# Reshaping a minibinder for glucosamine 6-phosphate N-acetyltransferase

The target is glucosamine 6-phosphate N-acetyltransferase from Rhabditomorpha.

Target sequence: MPLLQPHVESILKSAGSSGKSLFDASVLTSEVLGNVPEGLAVRPLHIADFDKGYLDLLSQLTTVGPVTREQFNERFLVMQHTQPTAYYVVVIEDESSQKVVGSATLVIEWKFIHSASCRGRVEDVVIDANMRGKKLGALLNRILVALAKNIGGFLKLL

Starting binder: STPPEREHDRHKMELVRLLMMFDRMVMAGRDPRRYLRQAERELERVKRFMRENPLTPELRAAAEELVRLAEAAIADMRRIANQ

Computed backbone of the complex, before any changes:
Amino acid sequence: MPLLQPHVESILKSAGSSGKSLFDASVLTSEVLGNVPEGLAVRPLHIADFDKGYLDLLSQLTTVGPVTREQFNERFLVMQHTQPTAYYVVVIEDESSQKVVGSATLVIEWKFIHSASCRGRVEDVVIDANMRGKKLGALLNRILVALAKNIGGFLKLL
Amino acid sequence: STPPEREHDRHKMELVRLLMMFDRMVMAGRDPRRYLRQAERELERVKRFMRENPLTPELRAAAEELVRLAEAAIADMRRIANQ
């Protein structure tokens, strides 16, 4: 266990502003979200999602391997501190189980081509096996497309 | 969020990063003192932020809590770095 991890956790849990979210939740407006099925919440990845089954969900998509809380926290902070914001990891939480049951990532790439445009790619789309057949992957894709249009980027299919 | 709330958040997250980097250096057998010095400087920036800005009572309380938590962490960092 890292020697300062209890201090890191105490500071992360301390009162203050919205440091728990990967990106500013206000960009997920009601217009961007559209109709979200009852019982589900669509939101940014939270640092506490380590405890809500996020890595188990990702393991249904590809190899995750052993990832400690410290490694998760480090990667979360790297993505969060990237400026301008380039990583929009959006999750679906099942309100009844309080587990993360869906995830997708919008990655923004800054370009010189096409008159110095930026491009958005939707990647790492995964829905929990027990939640499939409810069009939740399409829901996440629609939300990320709407978010990308507000950022002014182009989207590419995976 | 307001500009002072965003500045508080930046200080909080920078302190977290510095503590994690300090641990990383120790676990790798490398000298962690750069990150201790940076944490000390960041804590002073928090204290200056509190002195130089009119903060709401809620934000002032949050900043005071952050100072207490950071001081406890830095005390442990100093103890570890002197081993």
């Amino acid at each position: 266990m890292p020697l300062l991890q209890p201090h890191v956790e105490s500071i992360l849990k301390s009162a203050g502003s919205s440091g728990k979210s990967l990106f500013d939740a206000s960009v997920l407006t009601s217009e961007v979200l559209g109709n979200v099925p009852e019982g589900l919440a669509v939101r940014p990845l939270h640092i506490a999602d380590f405890d809500k089954g996020y890595l188990d969900l990702l393991s249904q998509l590809t190899t995750v391997g052993p990832v400690t809380r410290e490694q998760f926290n480090e990667r979360f902070l790297v993505m969060q501190h990237t400026q301008p914001t380039a990583y929009y990891v959006v999750v679906i939480e099942d309100e009844s189980s309080q587990k993360v049951v869906g995830s997708a990532t919008l990655v923004i790439e800054w370009k010189f081509i096409h008159s110095a445009s930026c491009r958005g790619r939707v990647e790492d789309v995964v829905i929990d096996a027990n939640m499939r057949g409810k069009k939740l992957g399409a829901l996440l894709n629609r939300i990320l497309v709407a978010l990308a249009k507000n950022i002014g980027g182009f989207l590419k299919l995976l | 969020s307001t500009p002072p709330e965003r500045e508080h958040d930046r200080h909080k997250m920078e302190l977290v990063r510095l503590l994690m980097m300090f641990d990383r250096m120790v676990m790798a057998g490398r000298d962690p003192r750069r990150y201790l010095r940076q944490a000390e400087r960041e804590l002073e920036r928090v204290k200056r932020f509190m002195r130089e800005n009119p903060l709401t009572p809620e934000l002032r309380a949050a900043a005071e809590e952050l100072v207490r938590l950071a001081e406890a962490a830095i005390a442990d960092m100093r103890r570890i770095a002197n081993q």

All structures and binding outcomes here are computed predictions, not laboratory measurements.

## Design 1

Problem: Binder V16 rests against target I11, L12 and L77, while binder R24 grazes E74, A62 touches A15 and A73 touches H7. Would you expect V16T, R24K, A62N and A73P to help the binder engage its target?

Solution: No, they are predicted to hinder it, so the starting binder remains the reference, the design to beat. No reliable bound structure emerges. Proline probably disturbs helix 3, and threonine brings a hydroxyl into a greasy patch.

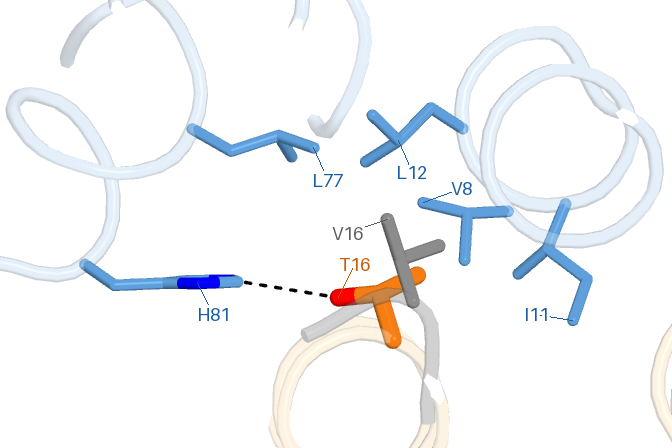
V16T near target I11, L12 and L77, with the old side chain in gray, the new one in orange and target residues in blue. Here and below, any dashes link polar atoms that lie close in one sampled model; some don't hold up in repeat predictions, and the text doesn't count them.

## Design 2

Problem: Binder D9 hydrogen-bonds to target S17, and binder R17 just reaches target H81. My budget covers only variants predicted to bind better. Does D9T with R17F qualify?

Solution: It does: predicted binding rises, and both mutations enter the reference. T9 only brushes target S17, but F17 settles against target L77 and H81. That added hydrophobic contact plausibly explains the gain, though neither mutation is tested alone.

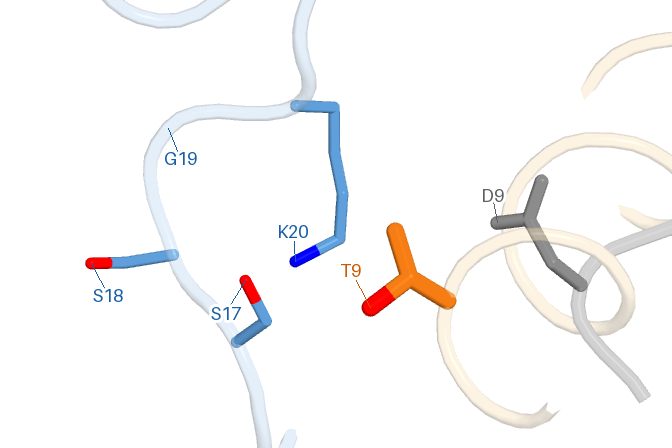
D9T beside target S17, S18, G19 and K20.

## Design 3

Problem: Binder A62 touches target A15, E65 lies against target S14 and hydrogen-bonds to the A15 backbone, and I80 meets target L3. What is the expected outcome of A62M, E65H and I80Y?

Solution: Probably diminished binding, so the reference stays. M62 reaches target A15 and G16, and Y80 keeps the L3 contact. H65 barely reaches S14 and loses the hydrogen bond, which may outweigh the extra packing.

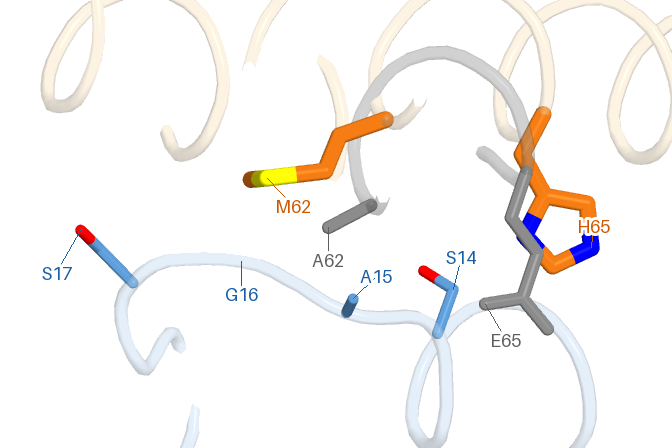
A62M and E65H alongside target S14, A15 and G16.

## Design 4

Problem: Binder L19 contacts target L4, H7 and V8, and M20 contacts target V8, N73, E74 and L77. Binder M77 and I80 touch target L4 and L3, respectively. Should L19Y, M20L, M77R and I80F help engagement?

Solution: No, predicted binding falls sharply, and the reference stands. The binder's placement becomes uncertain. Tyrosine may crowd the target's first helix, while arginine would put a charge against leucine.

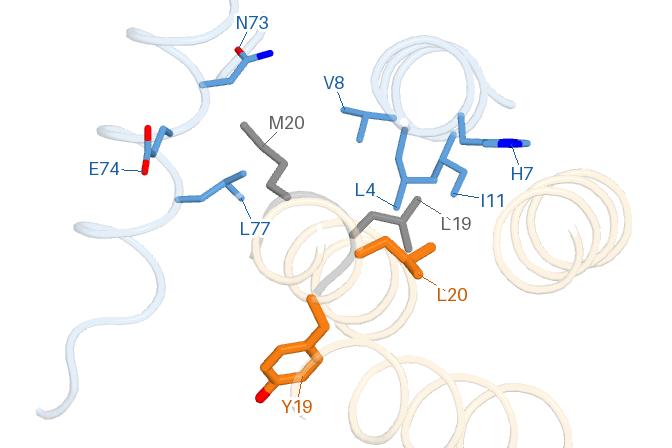
L19Y and M20L, overlaid on the earlier pose, near target L4, H7, V8, E74 and L77.

## Design 5

Problem: Binder F17 leans on target L77 and H81, and M20 on target V8, N73, E74 and L77. Binder A72 grazes target H7, and S1 has no lasting contact. Do S1M, F17R, M20E and A72E earn a place in my budget?

Solution: They don't; predicted binding drops, and none is kept. R17 has no stable partner, E20 only skims target V8, and the other two positions change little. Replacing two hydrophobic contacts with charged side chains is the likely cost.

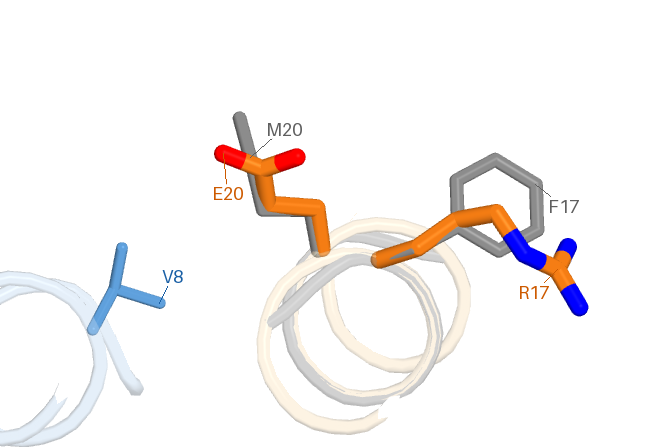
M20E and F17R with target V8, the old binder overlaid on the new pose.

## Design 6

Problem: Binder T9 brushes target S17. Binder K12 hydrogen-bonds to target S14 and A15 but sits by the like-charged K20. Binder D23 touches target P2, L3 and L4, bonding to the backbone of the latter two. What should we expect from T9D, K12H and D23S?

Solution: Probably improved binding, making this the reference. D9 hydrogen-bonds to target S18 and the G16 backbone. H12 nestles against target I11, S14 and A15, bonding to S14, and S23 keeps the bond to target L3. The new loop bonds and relief of lysine repulsion may both contribute.

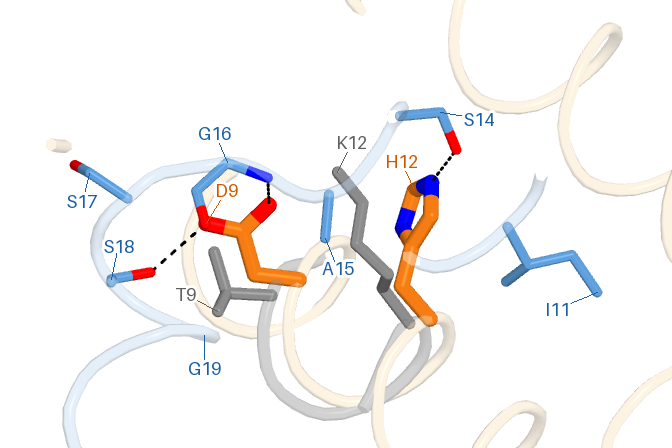
K12H and T9D along target I11 and S14 through G19.

## Design 7

Problem: Binder F17 contacts target L77 and H81, M20 contacts target E74 and L77, and L69 contacts target S10 and I11. Would you expect F17W, M20I and L69F to help?

Solution: No, predicted engagement is much poorer, and the reference holds. There is no dependable complex to inspect, but two larger aromatics and a branched isoleucine may fit badly between the helices.

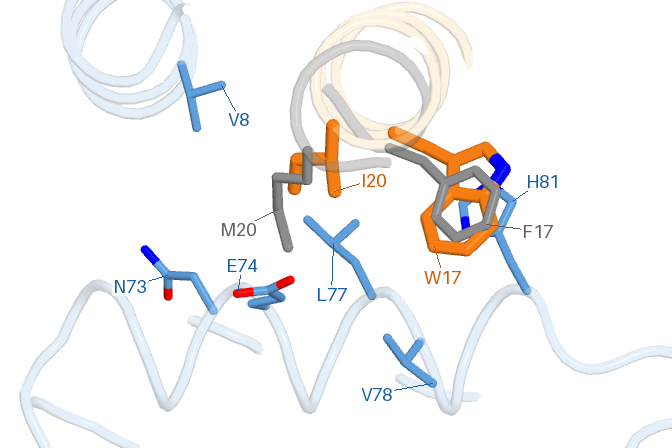
F17W and M20I near target E74, L77, V78 and H81.

## Design 8

Problem: Binder L19 sits against target H7 and V8, F22 covers target L4, and A72 grazes target H7. I can fund only predicted gains. Do L19A, F22A and A72R qualify?

Solution: No, modelled binding weakens, so they are dropped. R72 gains contact with target H7, but A19 scarcely reaches V8 and I11, and A22 loses L4. The alanines probably leave this hydrophobic surface poorly covered.

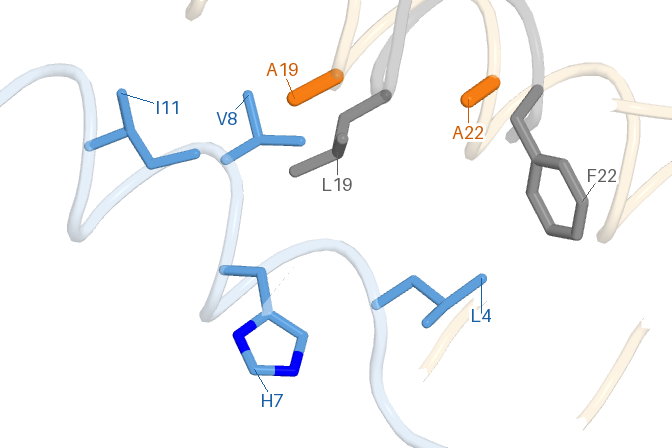
L19A and F22A opposite target L4, H7, V8 and I11.

## Design 9

Problem: Binder M13 touches target L12 and G19, V16 touches target I11, L12 and L77, and S23 bonds to the target L3 backbone. Binder A70 has no regular partner. What is the likely outcome of M13W, V16W, S23Q and A70W?

Solution: Greatly diminished predicted binding, leaving the reference unchanged. The binder finds no convincing position. Three tryptophans add considerable bulk, which may be especially hard to accommodate in valine's place.

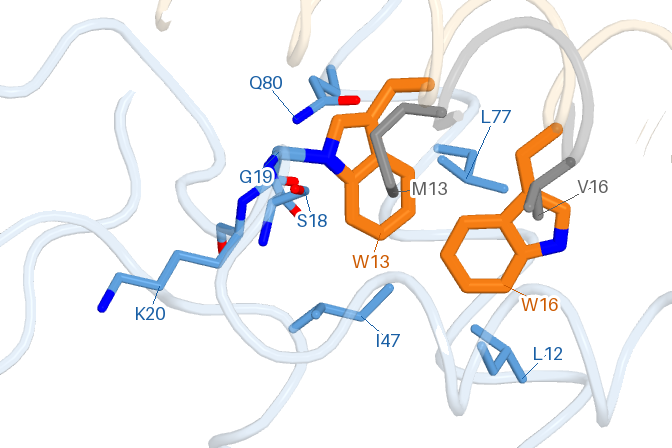
M13W and V16W near target L12, G19, L77 and Q80.

## Design 10

Problem: Binder S23 bonds to the target L3 backbone, and L69 rests on target S10 and I11. Binder M27 and R68 make no persistent contacts. Should S23N, M27Q, R68A and L69E help engagement?

Solution: Yes, they are predicted to help, and all four join the reference. N23 meets target L4, Q27 grazes P2, and E69 lightly touches H7, S10 and I11. Elsewhere, binder L66 picks up target I11, and binder R24 picks up E74. A small resettling may help, but the contacts offer no clear explanation.

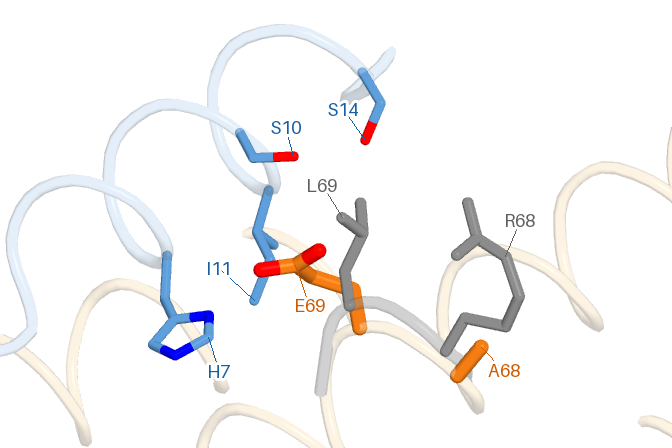
L69E and R68A near target H7, S10, I11 and S14.

## Design 11

Problem: Binder I80 contacts target L3 and L4, while binder H8 has no consistent partner. Is H8N with I80V worth my budget?

Solution: It is; computed binding improves, and this becomes the reference. N8 still lacks a partner, and V80 only skims target L3, while binder E69 now lies against target S10. The smaller valine might let helix 3 seat better, though the cause is unclear.

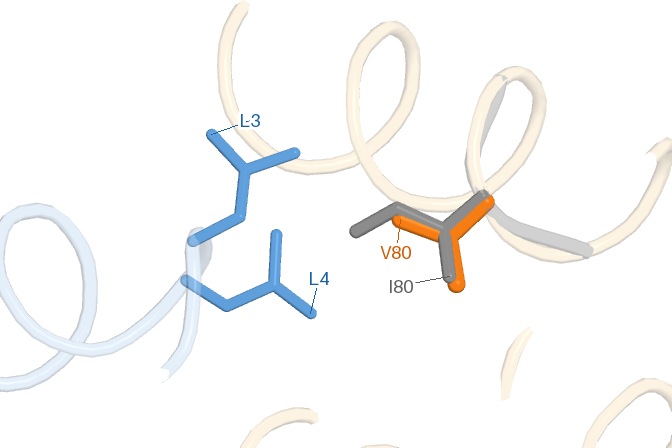
I80V next to target L3 and L4.

## Design 12

Problem: Binder E14 hydrogen-bonds to target H81, and F17 spans target L77, V78 and H81. What outcome do you expect from E14L and F17S?

Solution: Predicted binding is far weaker, and neither is kept. The bound arrangement is unresolved, but leucine's side chain cannot form that hydrogen bond, and serine is probably too small and polar to replace the ring.

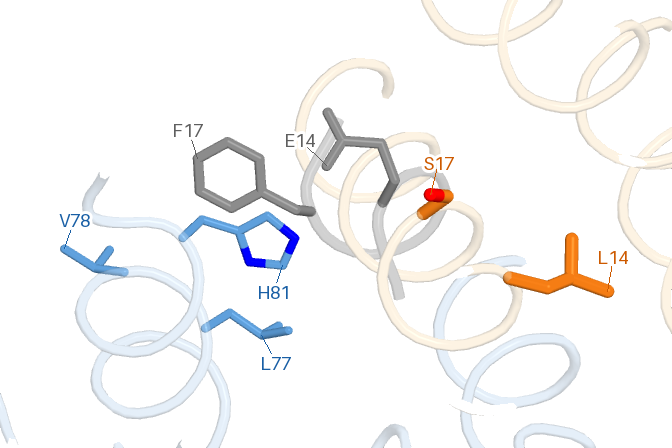
F17S and E14L, superimposed on the earlier pose, beside target L77, V78 and H81.

## Design 13

Problem: Binder M13 lies on target L12 and G19, and F17 on target L77, V78 and H81. Would M13F and F17I help the binder engage?

Solution: No, they are expected to hinder it severely, so the reference stays. No trustworthy pose results. Both positions remain hydrophobic, suggesting that shape matters: a rigid ring replaces flexible methionine, and a branched chain replaces a flat ring.

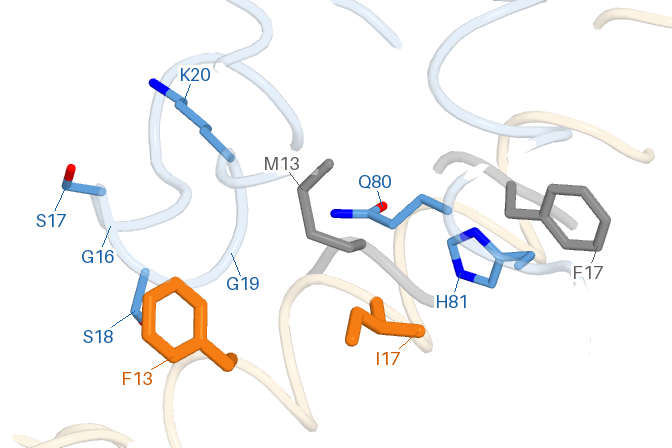
M13F and F17I, overlaid on the earlier pose, with target G19, K20, Q80 and H81.

## Design 14

Problem: Binder R6 brushes target S18, M20 contacts target E74 and L77, and R24 has no steady partner in the current reference. Do R6K, M20F and R24E make my budget's cut?

Solution: They don't; predicted binding plunges, and they are discarded. With the pose uncertain, reasons are tentative: phenylalanine may not fit methionine's space, and E24 could repel target E74.

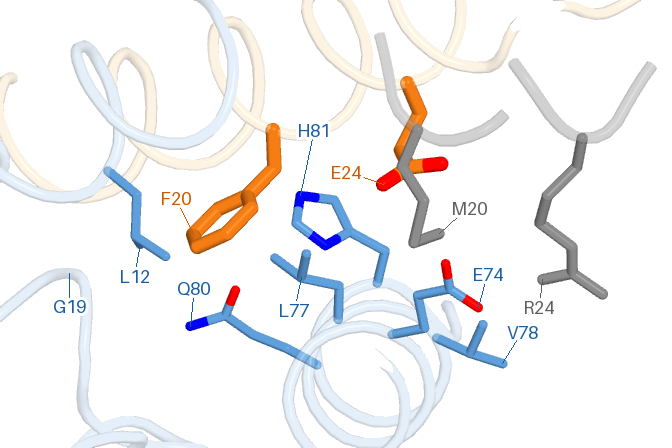
M20F and R24E, placed on the earlier pose, near target E74, L77 and V78.

## Design 15

Problem: Binder D9 hydrogen-bonds to target G16 and S18, and V16 sits among target I11, L12 and L77. What is the expected effect of D9I and V16D?

Solution: Probably much weaker binding, so the reference holds. No credible docking emerges. Burying aspartate among hydrophobic residues is the leading suspect, since design 2 tolerates losing D9, although the lost loop bonds could also matter.

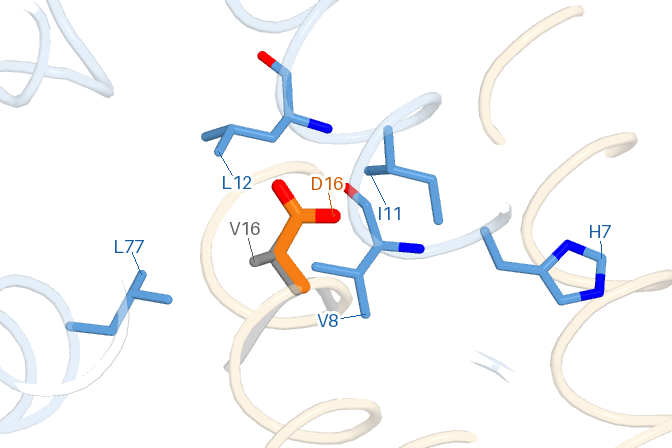
V16D, superimposed on the earlier pose, among target V8, I11, L12 and L77.

## Design 16

Problem: Binder H12 contacts target I11, S14 and A15, hydrogen-bonding to S14, and N23 touches target L4. Would you expect H12A and N23D to help?

Solution: No, modelled engagement suffers badly, and neither carries forward. The complex cannot be placed reliably. Earlier references accommodate aspartate at position 23, so losing histidine's packing and hydrogen bond seems the likelier cause.

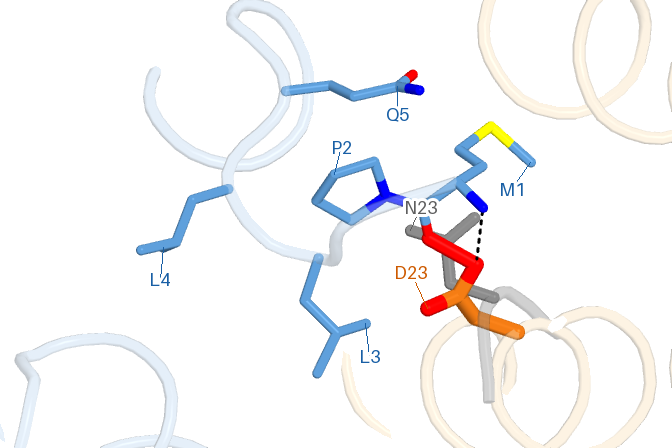
N23D beside target P2, L3 and L4.

## Design 17

Problem: Binder H12 bonds to target S14 while touching I11 and A15. Binder M20 meets target E74 and L77, and A72 grazes target H7. If I pay only for predicted improvements, do H12W, M20V and A72N qualify?

Solution: No, predicted binding falls steeply, and the reference remains. W12 retains only target I11, whereas V20 contacts V8, E74 and L77, and N72 still grazes H7. That points toward the lost hold on S14 and A15, without isolating it.

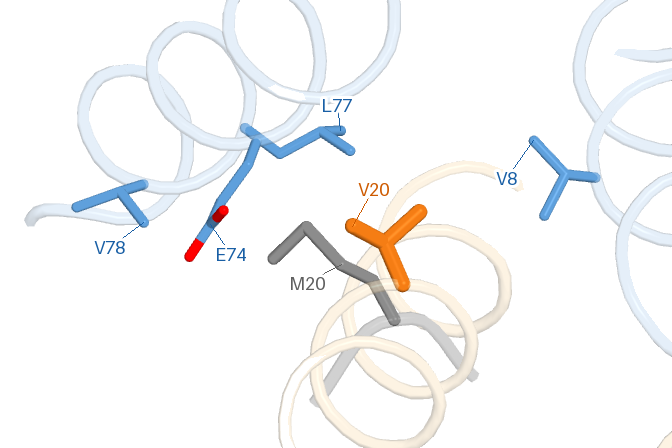
M20V facing target V8, E74, L77 and V78.

## Design 18

Problem: Binder E69 hydrogen-bonds to target H7 and rests on S10 and I11. Binder A73 also touches H7, which A72 just reaches. What outcome is expected from E69Q, A72I and A73V?

Solution: Probably diminished binding, so they are not kept. Q69 preserves the H7 bond but loses target S10, I72 contacts H7, and V73 contacts L4 and H7. However, binder H12 loses its bond to target S14, L19 loses H7 and F22 loses L4. Extra bulk on helix 3 may lever helix 1 away.

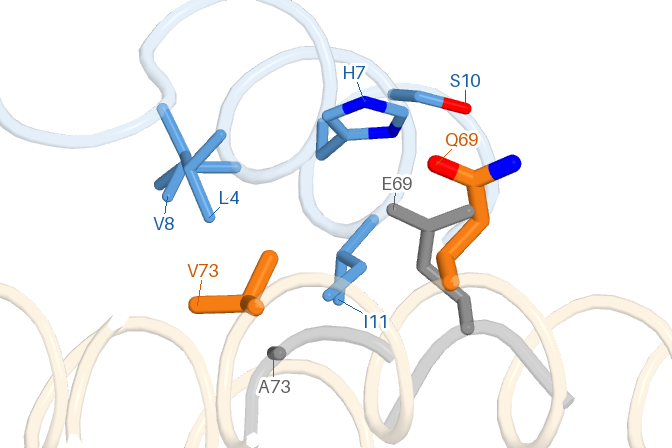
E69Q and A73V near target L4, H7, S10 and I11.

## What this target wants

Design 11 is the best overall, with far better predicted binding than the start and a confidently modelled interface. It carries H8N, K12H, R17F, D23N, M27Q, R68A, L69E and I80V.

Final binder: STPPERENDRHHMELVFLLMMFNRMVQAGRDPRRYLRQAERELERVKRFMRENPLTPELRAAAEELVAEAEAAIADMRRVANQ

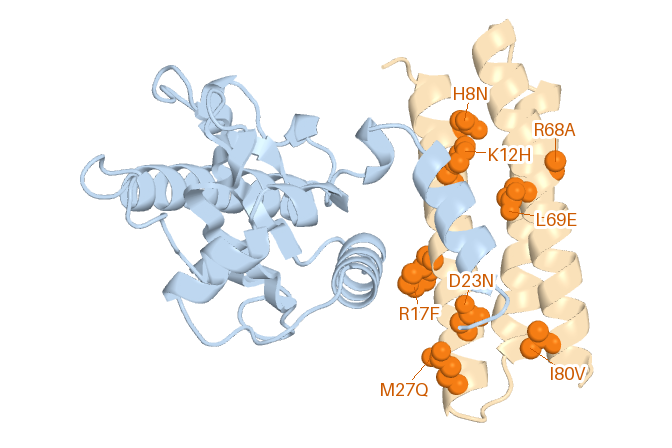
The final complex, with the target in pale blue, the binder in pale orange and side chains that differ from the start as orange spheres.

The predictions favor a closely fitted hydrophobic face on binder helix 1. M13, V16, L19 and F22 cover target L4, V8, I11 and L12, while binder F17 and M20 flank target L77. The preferred shapes appear to be flexible methionines at 13 and 20, compact valine at 16, a flat ring at 17 and substantial nonpolar side chains at 19 and 22.

Around that core, they favor hydrogen-bonding residues: binder D9 for target G16 and S18, H12 for target S14, E14 for target H81, and E69 and D76 for target H7. On helix 3, nonpolar L66, small A73 and M77 add contacts with target I11, H7 and L4.

Because mutations come in groups, individual preferences remain inferences. Still, the predictions argue against placing charges or much larger rings in the core, trimming its side chains to alanine, giving up the S14 hydrogen bond, or putting proline or extra bulk at binder position 73.